Engineer: The target is pyridoxamine 5'-phosphate oxidase from Actinomycetes, with this sequence: MTGTGPAPASPPGTRMVALDRQESLRLLAGVPMGRVGLTQEALPVIRPANHLVTAEGDIIIRTHAGAALLSSATQSAVVVYEADRIDEAAHTGWSVMVTGRASRVTDPRLLSRYDAALTPWVSRDMEYVVRIPSEPVTGYRLER

The starting design is a 77-residue minibinder: DKARTARYKKLLTRLEKAAEKIEDRLAIQVFIAEVDEMLENTDDKKLRKRLKAQRKKLEEKAEQYPFSGPLAKLANQ

Co-folded model of the target and the binder:
Amino acid sequence: MTGTGPAPASPPGTRMVALDRQESLRLLAGVPMGRVGLTQEALPVIRPANHLVTAEGDIIIRTHAGAALLSSATQSAVVVYEADRIDEAAHTGWSVMVTGRASRVTDPRLLSRYDAALTPWVSRDMEYVVRIPSEPVTGYRLER
Amino acid sequence: DKARTARYKKLLTRLEKAAEKIEDRLAIQVFIAEVDEMLENTDDKKLRKRLKAQRKKLEEKAEQYPFSGPLAKLANQ
């Protein structure tokens, strides 16, 4: 029987497990920070961000990258958001990536709610609150 | 329009070259997102053919790199 080739080799005593959407979003919701990626002039730009996950599966982030994300006339950009958790001693962990079109949150009631729910960083001017709908989601877990 | 098509051709040429050297899943996914954005915003048949070809290459490469950052290092030890 011919099957697809195996995923990239795991270290001995570990294996990779693909995660479905529900589990991926659950894991993402369990950590407060990740990284947002986009392109600028065909180069990848990756920046840290605090996030939360709404009940609808949207990713809400606060980031200085908002100006770069939303500098076009459309005030939106397609981005990838990634978060992970690693236990190096146990050789376990997971990574989740979400792709979606980011847009700025401007509704004052939503802004107040999201600011209260997002993990505090350092108080800064010029940060944006950005919404990323979770169109495709991919996740992987490394298990013993 | 003609200006957007010319800009996309230039960006795609740069992306094609950069993509050959990438070995990081997050960077690969960022490039896929950029290609998809261009596909949504052009009707030029020749450009769309190049974009679809590059997207296929990126998807194949993504299968080789399921992780990014610290987890990728752990998985490769």

What does the site look like?

Analyst: Nothing here is measured; the structures and binding outcomes are all computational predictions. The binder's helix 2 lies across target strands bearing Gly37, Ile46, Val78, Val80 and Met97, and reaches target Arg101. Arginines on helix 1 pair with target Glu41, a binder loop covers target Met16 and Tyr140, and helix 4 meets a patch around target Ile86, Trp94 and Leu142.

Engineer: Could you estimate whether Ala33 to Ile with Tyr65 to Pro in the binder strengthens, weakens or preserves binding?

Analyst: Weakens it greatly, by this estimate. Binder Ala33 rests against target Val78, while Tyr65 sits in a loop without a lasting target contact. The variant cannot be placed reliably. Isoleucine may crowd the interface, or proline may distort the loop, so the starting design stays.

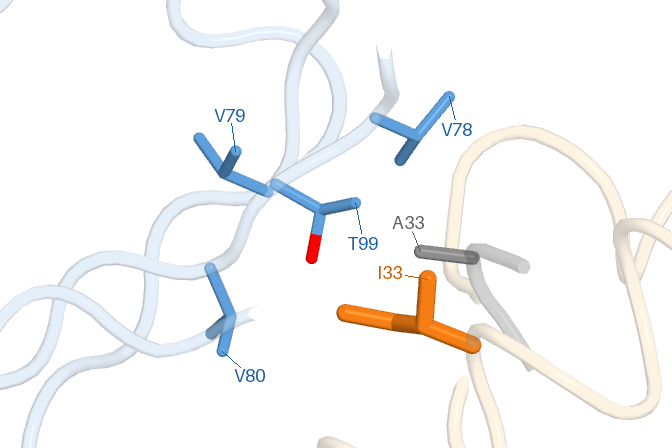
Ala33 to Ile near target Val78, Val79, Val80 and Thr99, with the old side chain gray, the new one orange and target residues blue. Each close-up shows one of several predicted models, with close polar atoms joined by dashes; the discussion ignores those that don't recur across predictions.

Engineer: Is binding impaired by Glu34 to Ile with Phe67 to Ile?

Analyst: Yes, severely, the prediction says. Binder Glu34 hydrogen-bonds to target Thr39, and Phe67 lies against target Met16 and Tyr140. No dependable pose emerges with the isoleucines, and neither replacement can be blamed separately.

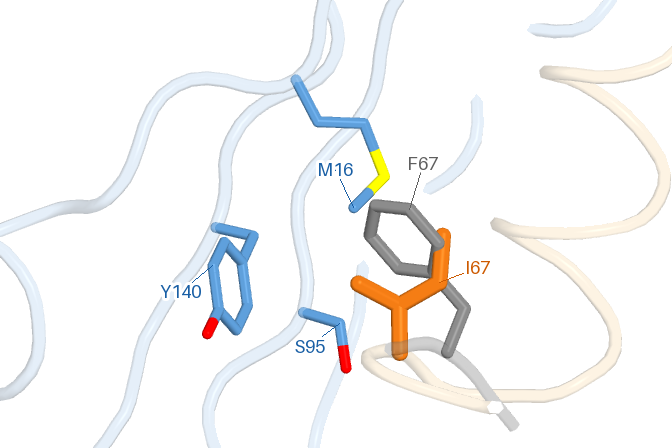
Phe67 to Ile, with target Met16, Ser95 and Tyr140.

Engineer: True or false: relative to the starting design, Glu34 to Gly with Glu37 to Gln would favor binding.

Analyst: True, as predicted, and both are carried forward. Binder Gly34 only grazes target Thr39, giving up the hydrogen bond. Binder position 37 trades a salt bridge with target Arg101 for a hydrogen bond to the backbone of target Val78. Shedding charge beside a largely nonpolar surface may help, but the two effects are not separated.

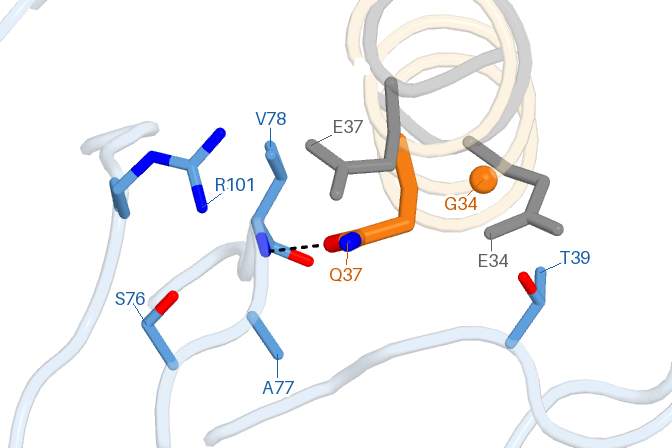
Glu37 to Gln and Glu34 to Gly, with target Thr39, Val78 and Arg101.

Engineer: Claim: the variant with Leu15 to Phe and Leu26 to Tyr binds better than the best design so far. Agree or disagree?

Analyst: Disagree; it is predicted to bind far worse. Phe15 on helix 1 reaches target Thr39 and Ala42, and Tyr26 on helix 2 adds hydrogen bonds to the target backbone at Arg35, Gly37 and Val80. However, binder Val30 loses target Pro44, and binder Phe67 loses target Ser95 and Tyr140. The larger rings may gain local contacts at the expense of the overall fit.

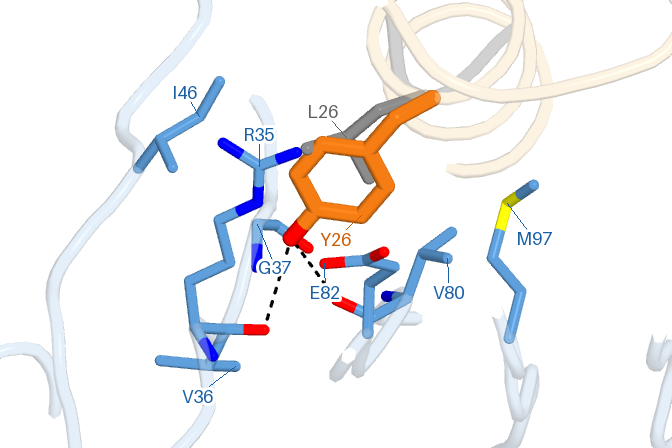
Leu26 to Tyr, with target Arg35, Gly37, Ile46 and Val80.

Engineer: Where does the variant with Val30 to Ala, Leu71 to Met and Leu74 to Phe land against the best design so far?

Analyst: Below it, in the prediction. Binder Ala30 gains a backbone hydrogen bond to target Thr39 but no longer reaches Pro44 or Val80. On helix 4, Met71 loses target Ser95 and Leu142, and Phe74 exchanges target His91 and Leu142 for Glu88. Thinner packing in either region could be responsible.

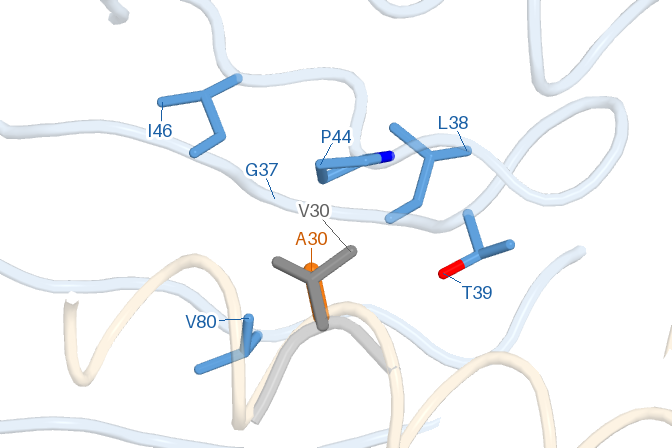
Val30 to Ala, with target Gly37, Thr39, Pro44 and Val80.

Engineer: What is your best estimate for Gln29 to Ala with Val30 to Ala: is binding strengthened, weakened or preserved?

Analyst: Preserved, by this estimate, and neither is adopted. Binder Ala29 still touches target Val80 and Met97, while Ala30 keeps only target Gly37 and Leu38. Alanine at 30 is tolerated in this pairing, which hints that the helix 4 replacements mattered in the previous variant.

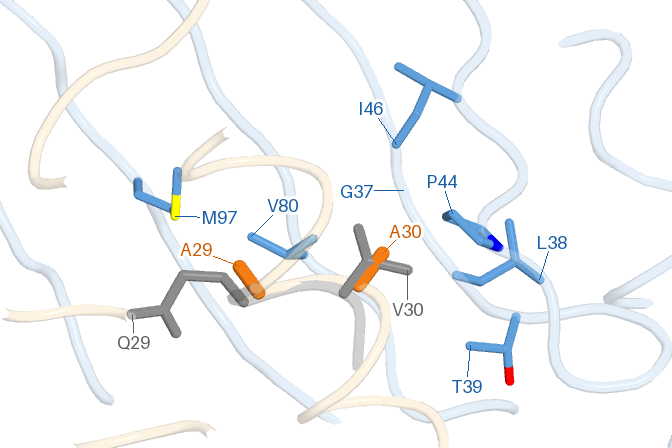
Val30 to Ala and Gln29 to Ala, with target Gly37, Leu38, Val80 and Met97.

Engineer: Is binding impaired by Val30 to Ile alone?

Analyst: No, it's predicted to be preserved. Isoleucine keeps valine's contacts with target Gly37, Leu38, Thr39, Pro44 and Val80, and adds Ile46. The extra carbon seems to fit without a clear benefit, so valine stays.

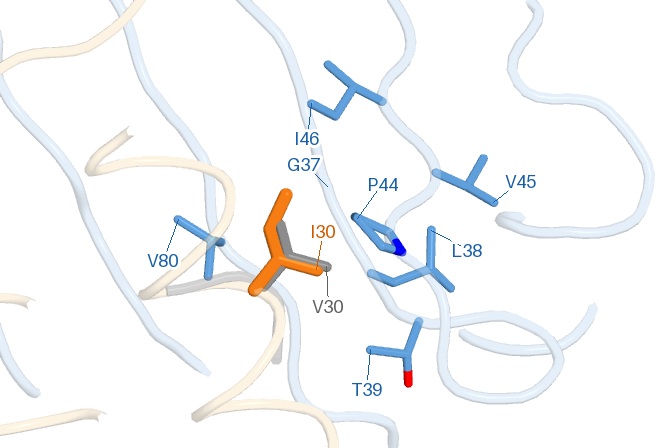
Val30 to Ile, with target Gly37, Pro44, Ile46 and Val80.

Engineer: True or false: Arg25 to Val with Val30 to Tyr would favor binding over the best design so far.

Analyst: False; it is expected to disfavor binding heavily. Binder Arg25 lies against target Met97 beforehand, but the variant has no trustworthy placement. Tyrosine may be too large for the spot over target Gly37, though losing the arginine could also matter.

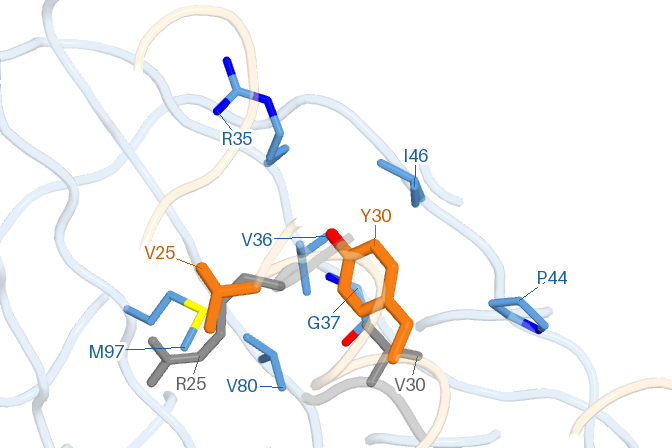
Val30 to Tyr and Arg25 to Val, with target Gly37, Ile46, Val80 and Met97.

Engineer: Claim: the Arg14 to Leu variant is a better binder than the best design so far. Agree or disagree?

Analyst: Disagree; its modelled binding is worse. Arg14 on helix 1 forms a salt bridge with target Glu41 and a hydrogen bond to its backbone. Leucine keeps the contact with target Ala42 but can make neither polar interaction, which probably explains the loss.

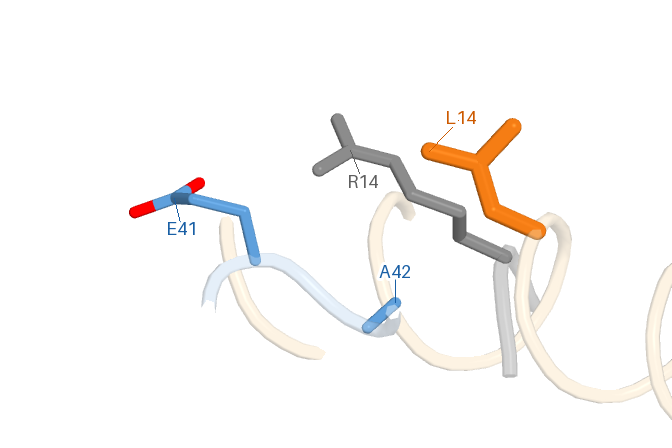
Arg14 to Leu, with target Glu41 and Ala42.

Engineer: Where does Glu40 to Trp with Leu71 to Lys land relative to the best design so far?

Analyst: Above it, as computed, so both are carried forward. Trp40 on helix 2 lies against target Arg101 in place of a salt bridge. Binder Lys71 gives up leucine's hold on target Ile86, Gly93, Trp94, Ser95 and Leu142, and binder Leu74 loses contacts too. Aromatic rings pair well with arginine's flat, charged end, so a gain there may outweigh a loss on helix 4, though this variant doesn't isolate either.

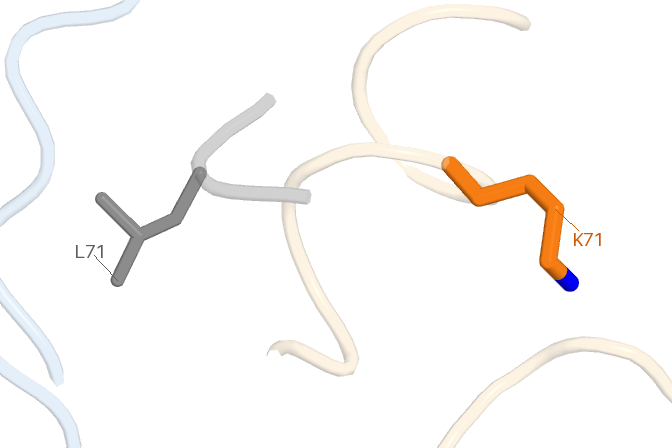
Leu71 to Lys, with the old binder laid onto the new pose and no target residue close enough to draw.

Engineer: Would you estimate that Trp40 to Arg strengthens, weakens or preserves binding?

Analyst: Weakens, by this estimate. Binder Arg40 still touches target Arg101 but brings like charges together, and binder Gln37 loses a hydrogen bond to the backbone of target Ser76. Repulsion and loss of the ring are both plausible causes.

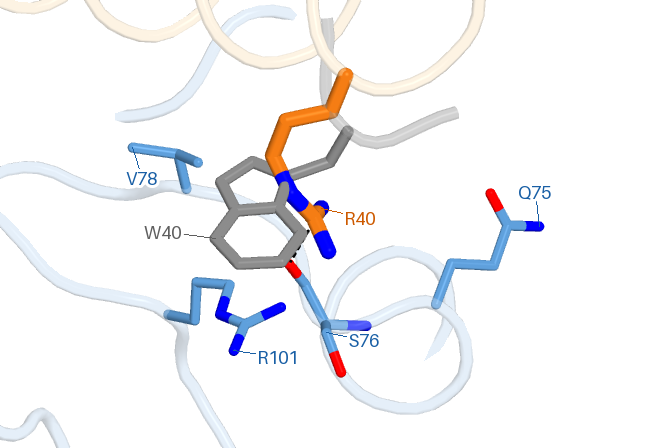
Trp40 to Arg, with target Gln75, Ser76, Val78 and Arg101.

Engineer: Is binding impaired by Val30 to Ile with Trp40 to Glu?

Analyst: Yes, predicted binding is greatly impaired. Binder Ile30 adds a contact with target Thr39, and Glu40 restores the salt bridge to target Arg101, so the contacts alone don't explain it. Since Ile30 was neutral in an earlier design, losing tryptophan is the likelier cause.

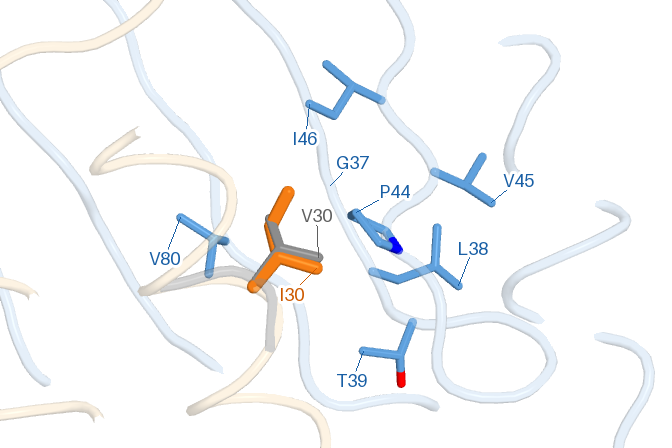
Val30 to Ile, with target Thr39, Pro44, Ile46 and Val80.

Engineer: True or false: relative to the best design so far, Val30 to Trp would favor binding.

Analyst: False; the prediction strongly disfavors it. Valine nestles against target Gly37, Leu38, Pro44, Ile46 and Val80, whereas the variant finds no convincing pose. Together with the tyrosine variant, this suggests there is no room for a large ring.

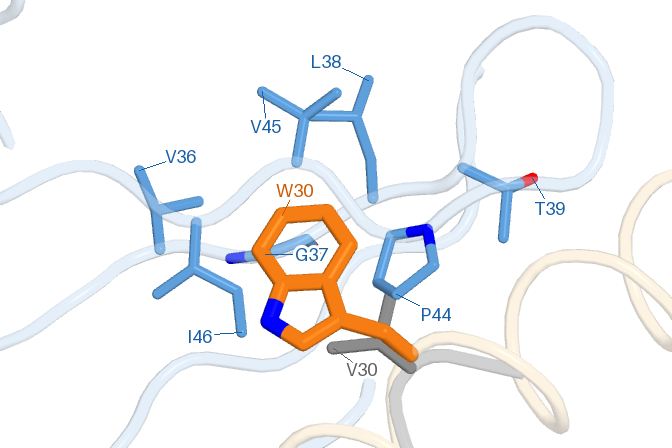
Val30 to Trp, with the variant laid onto the earlier design's pose near target Gly37, Leu38, Pro44 and Ile46.

Engineer: Claim: combining Gln29 to Met, Val30 to Ile and Lys71 to Leu beats the best design so far. Agree or disagree?

Analyst: Agree, it is predicted to bind better, and all three are kept. Binder Met29 offers a nonpolar side chain to the same target Val80 and Met97, and Ile30 adds target Thr39. Leu71 regains target Ile86, Gly93, Trp94 and Ser95, while binder Pro66 and Phe67 pick up target Tyr140. Better hydrophobic packing is a reasonable inference, with no single replacement credited.

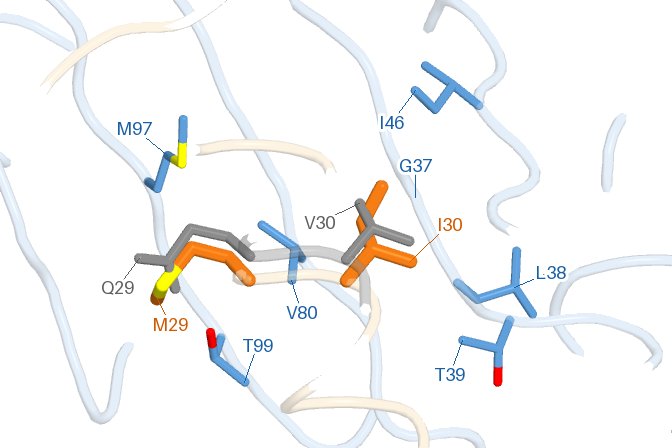
Val30 to Ile and Gln29 to Met, with target Thr39, Ile46, Val80 and Met97.

Engineer: Where does the Ile22 to Thr variant land relative to the best design so far?

Analyst: Above it, by prediction, and it is carried forward. Neither side chain at this binder loop position holds a contact with the target. Elsewhere, binder Leu11 gains target Ala42, binder Arg25 loses a hydrogen bond to target Thr138, and binder Ala33 loses target Val79. These contacts don't explain the gain; a polar residue may simply suit the loop.

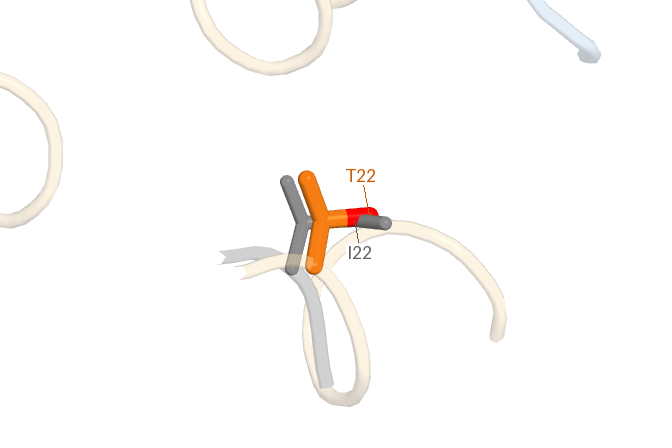
Ile22 to Thr, with no target residue near enough to draw.

Engineer: By your best estimate, does Gln37 to Arg with Leu71 to Ala strengthen, weaken or preserve binding?

Analyst: Weakens it sharply, by this estimate. Binder Arg37 still touches target Val78 but loses the hydrogen bond to its backbone and the contact with target Ala77. Ala71 no longer engages the patch around target Trp94. Either loss could contribute.

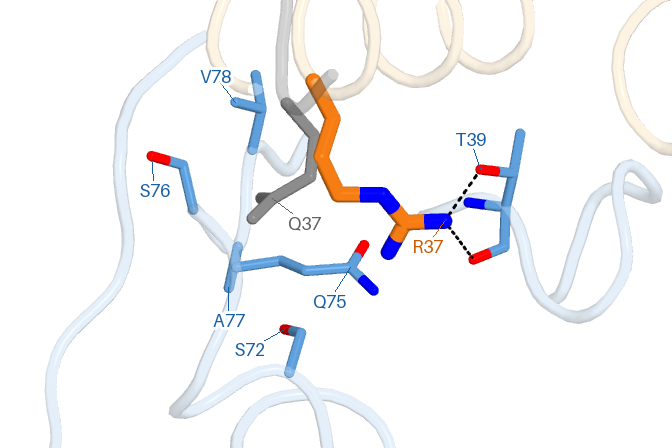
Gln37 to Arg, with target Ser76, Ala77 and Val78.

Engineer: Is binding impaired by Leu71 to Gln with Leu74 to Asp?

Analyst: Yes, impaired, as modelled. Binder Leu71 covers the patch around target Trp94, and Leu74 meets target Glu88, His91 and Leu142. Neither polar replacement stays in contact, the pose shifts, and the binder loop loses target Tyr140. That fits a preference for nonpolar side chains on this face of helix 4.

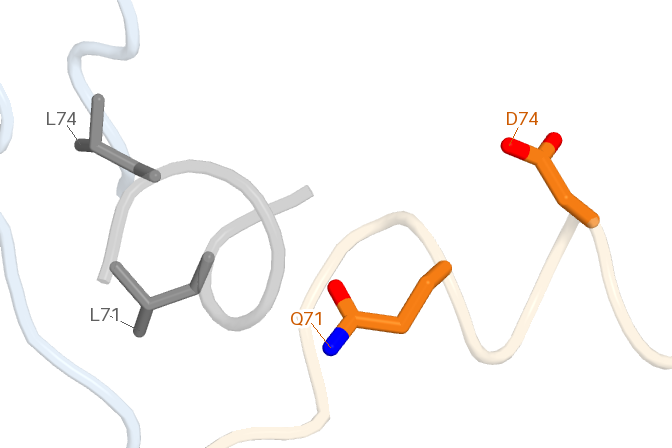
Leu71 to Gln and Leu74 to Asp, with the old binder laid onto the new pose and no target residue close enough to draw.

Engineer: True or false: Ile30 to Ala with Trp40 to Glu would favor binding over the best design so far.

Analyst: False; predicted binding is far worse. Binder Ala30 gains a backbone hydrogen bond to target Thr39 but loses Pro44, Ile46 and Val80, while Glu40 again pairs with target Arg101. The polar interactions apparently fail to repay the lost packing. Both variants that return Trp40 to Glu fall steeply, although each also changes position 30.

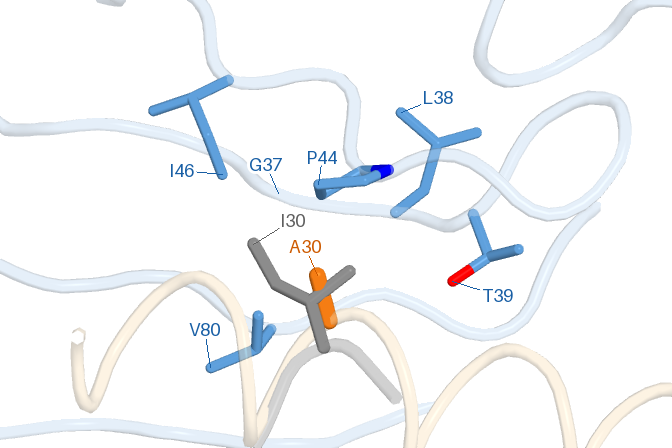
Ile30 to Ala, with target Thr39, Pro44, Ile46 and Val80.

Engineer: Claim: the Leu26 to Phe variant binds better than the best design so far. Agree or disagree?

Analyst: Disagree; it's predicted to be about equal. Phenylalanine keeps leucine's contacts with target Arg35, Ile46, Glu82 and Met97, and adds Val80. A ring seems to be tolerated here without advantage, so leucine stays.

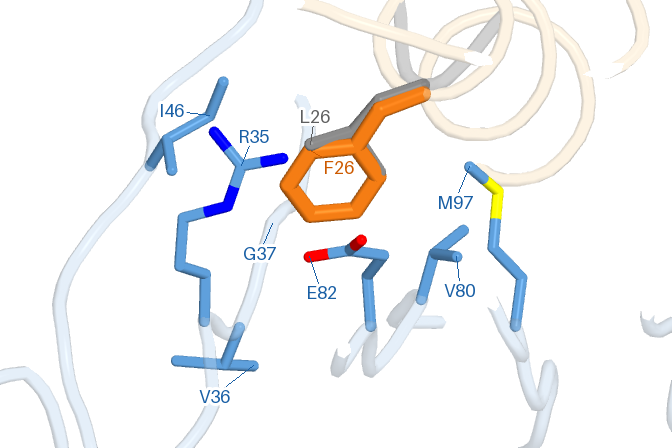
Leu26 to Phe, with target Arg35, Ile46, Val80, Glu82 and Met97.

Engineer: Which design is best overall?

Analyst: The one carrying Ile22 to Thr, Gln29 to Met, Val30 to Ile, Glu34 to Gly, Glu37 to Gln and Glu40 to Trp, with leucine restored at 71. It is predicted to bind far better than the start, with a confidently modelled interface.

Its sequence is: DKARTARYKKLLTRLEKAAEKTEDRLAIMIFIAGVDQMLWNTDDKKLRKRLKAQRKKLEEKAEQYPFSGPLAKLANQ

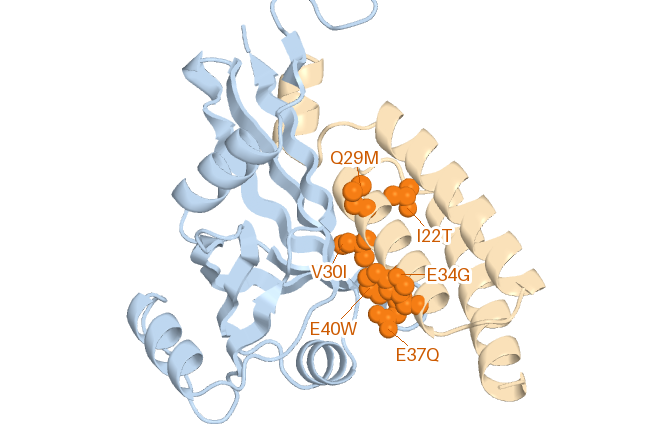
The whole final complex, with the target pale blue, the binder pale orange and side chains that differ from the start as orange spheres.

Engineer: What does this target want from a binder?

Analyst: The predictions favor a mostly nonpolar helix 2 fitted closely to the target's strands. That means leucine or phenylalanine at binder position 26, methionine at 29 in the best combination, and valine or isoleucine at 30, over target Gly37. Further along, they favor small residues at 33 and 34 together with Gln37 bonding to the backbone of target Val78, though those effects are not isolated. Against target Arg101, tryptophan at 40 fares better than arginine and apparently better than glutamate.

Around that core, they favor binder Arg14 paired with target Glu41, threonine in the loop at 22, and keeping Phe67 over target Met16 and Tyr140. Leucines at 71 and 74 suit the patch around target Trp94 and Leu142, although one improved variant does without Leu71.

They argue against large rings at binder position 30, a positive charge at 40, and making both 71 and 74 polar. An added hydrogen bond or salt bridge is not enough to improve predicted binding in the variants that give up packing to get it.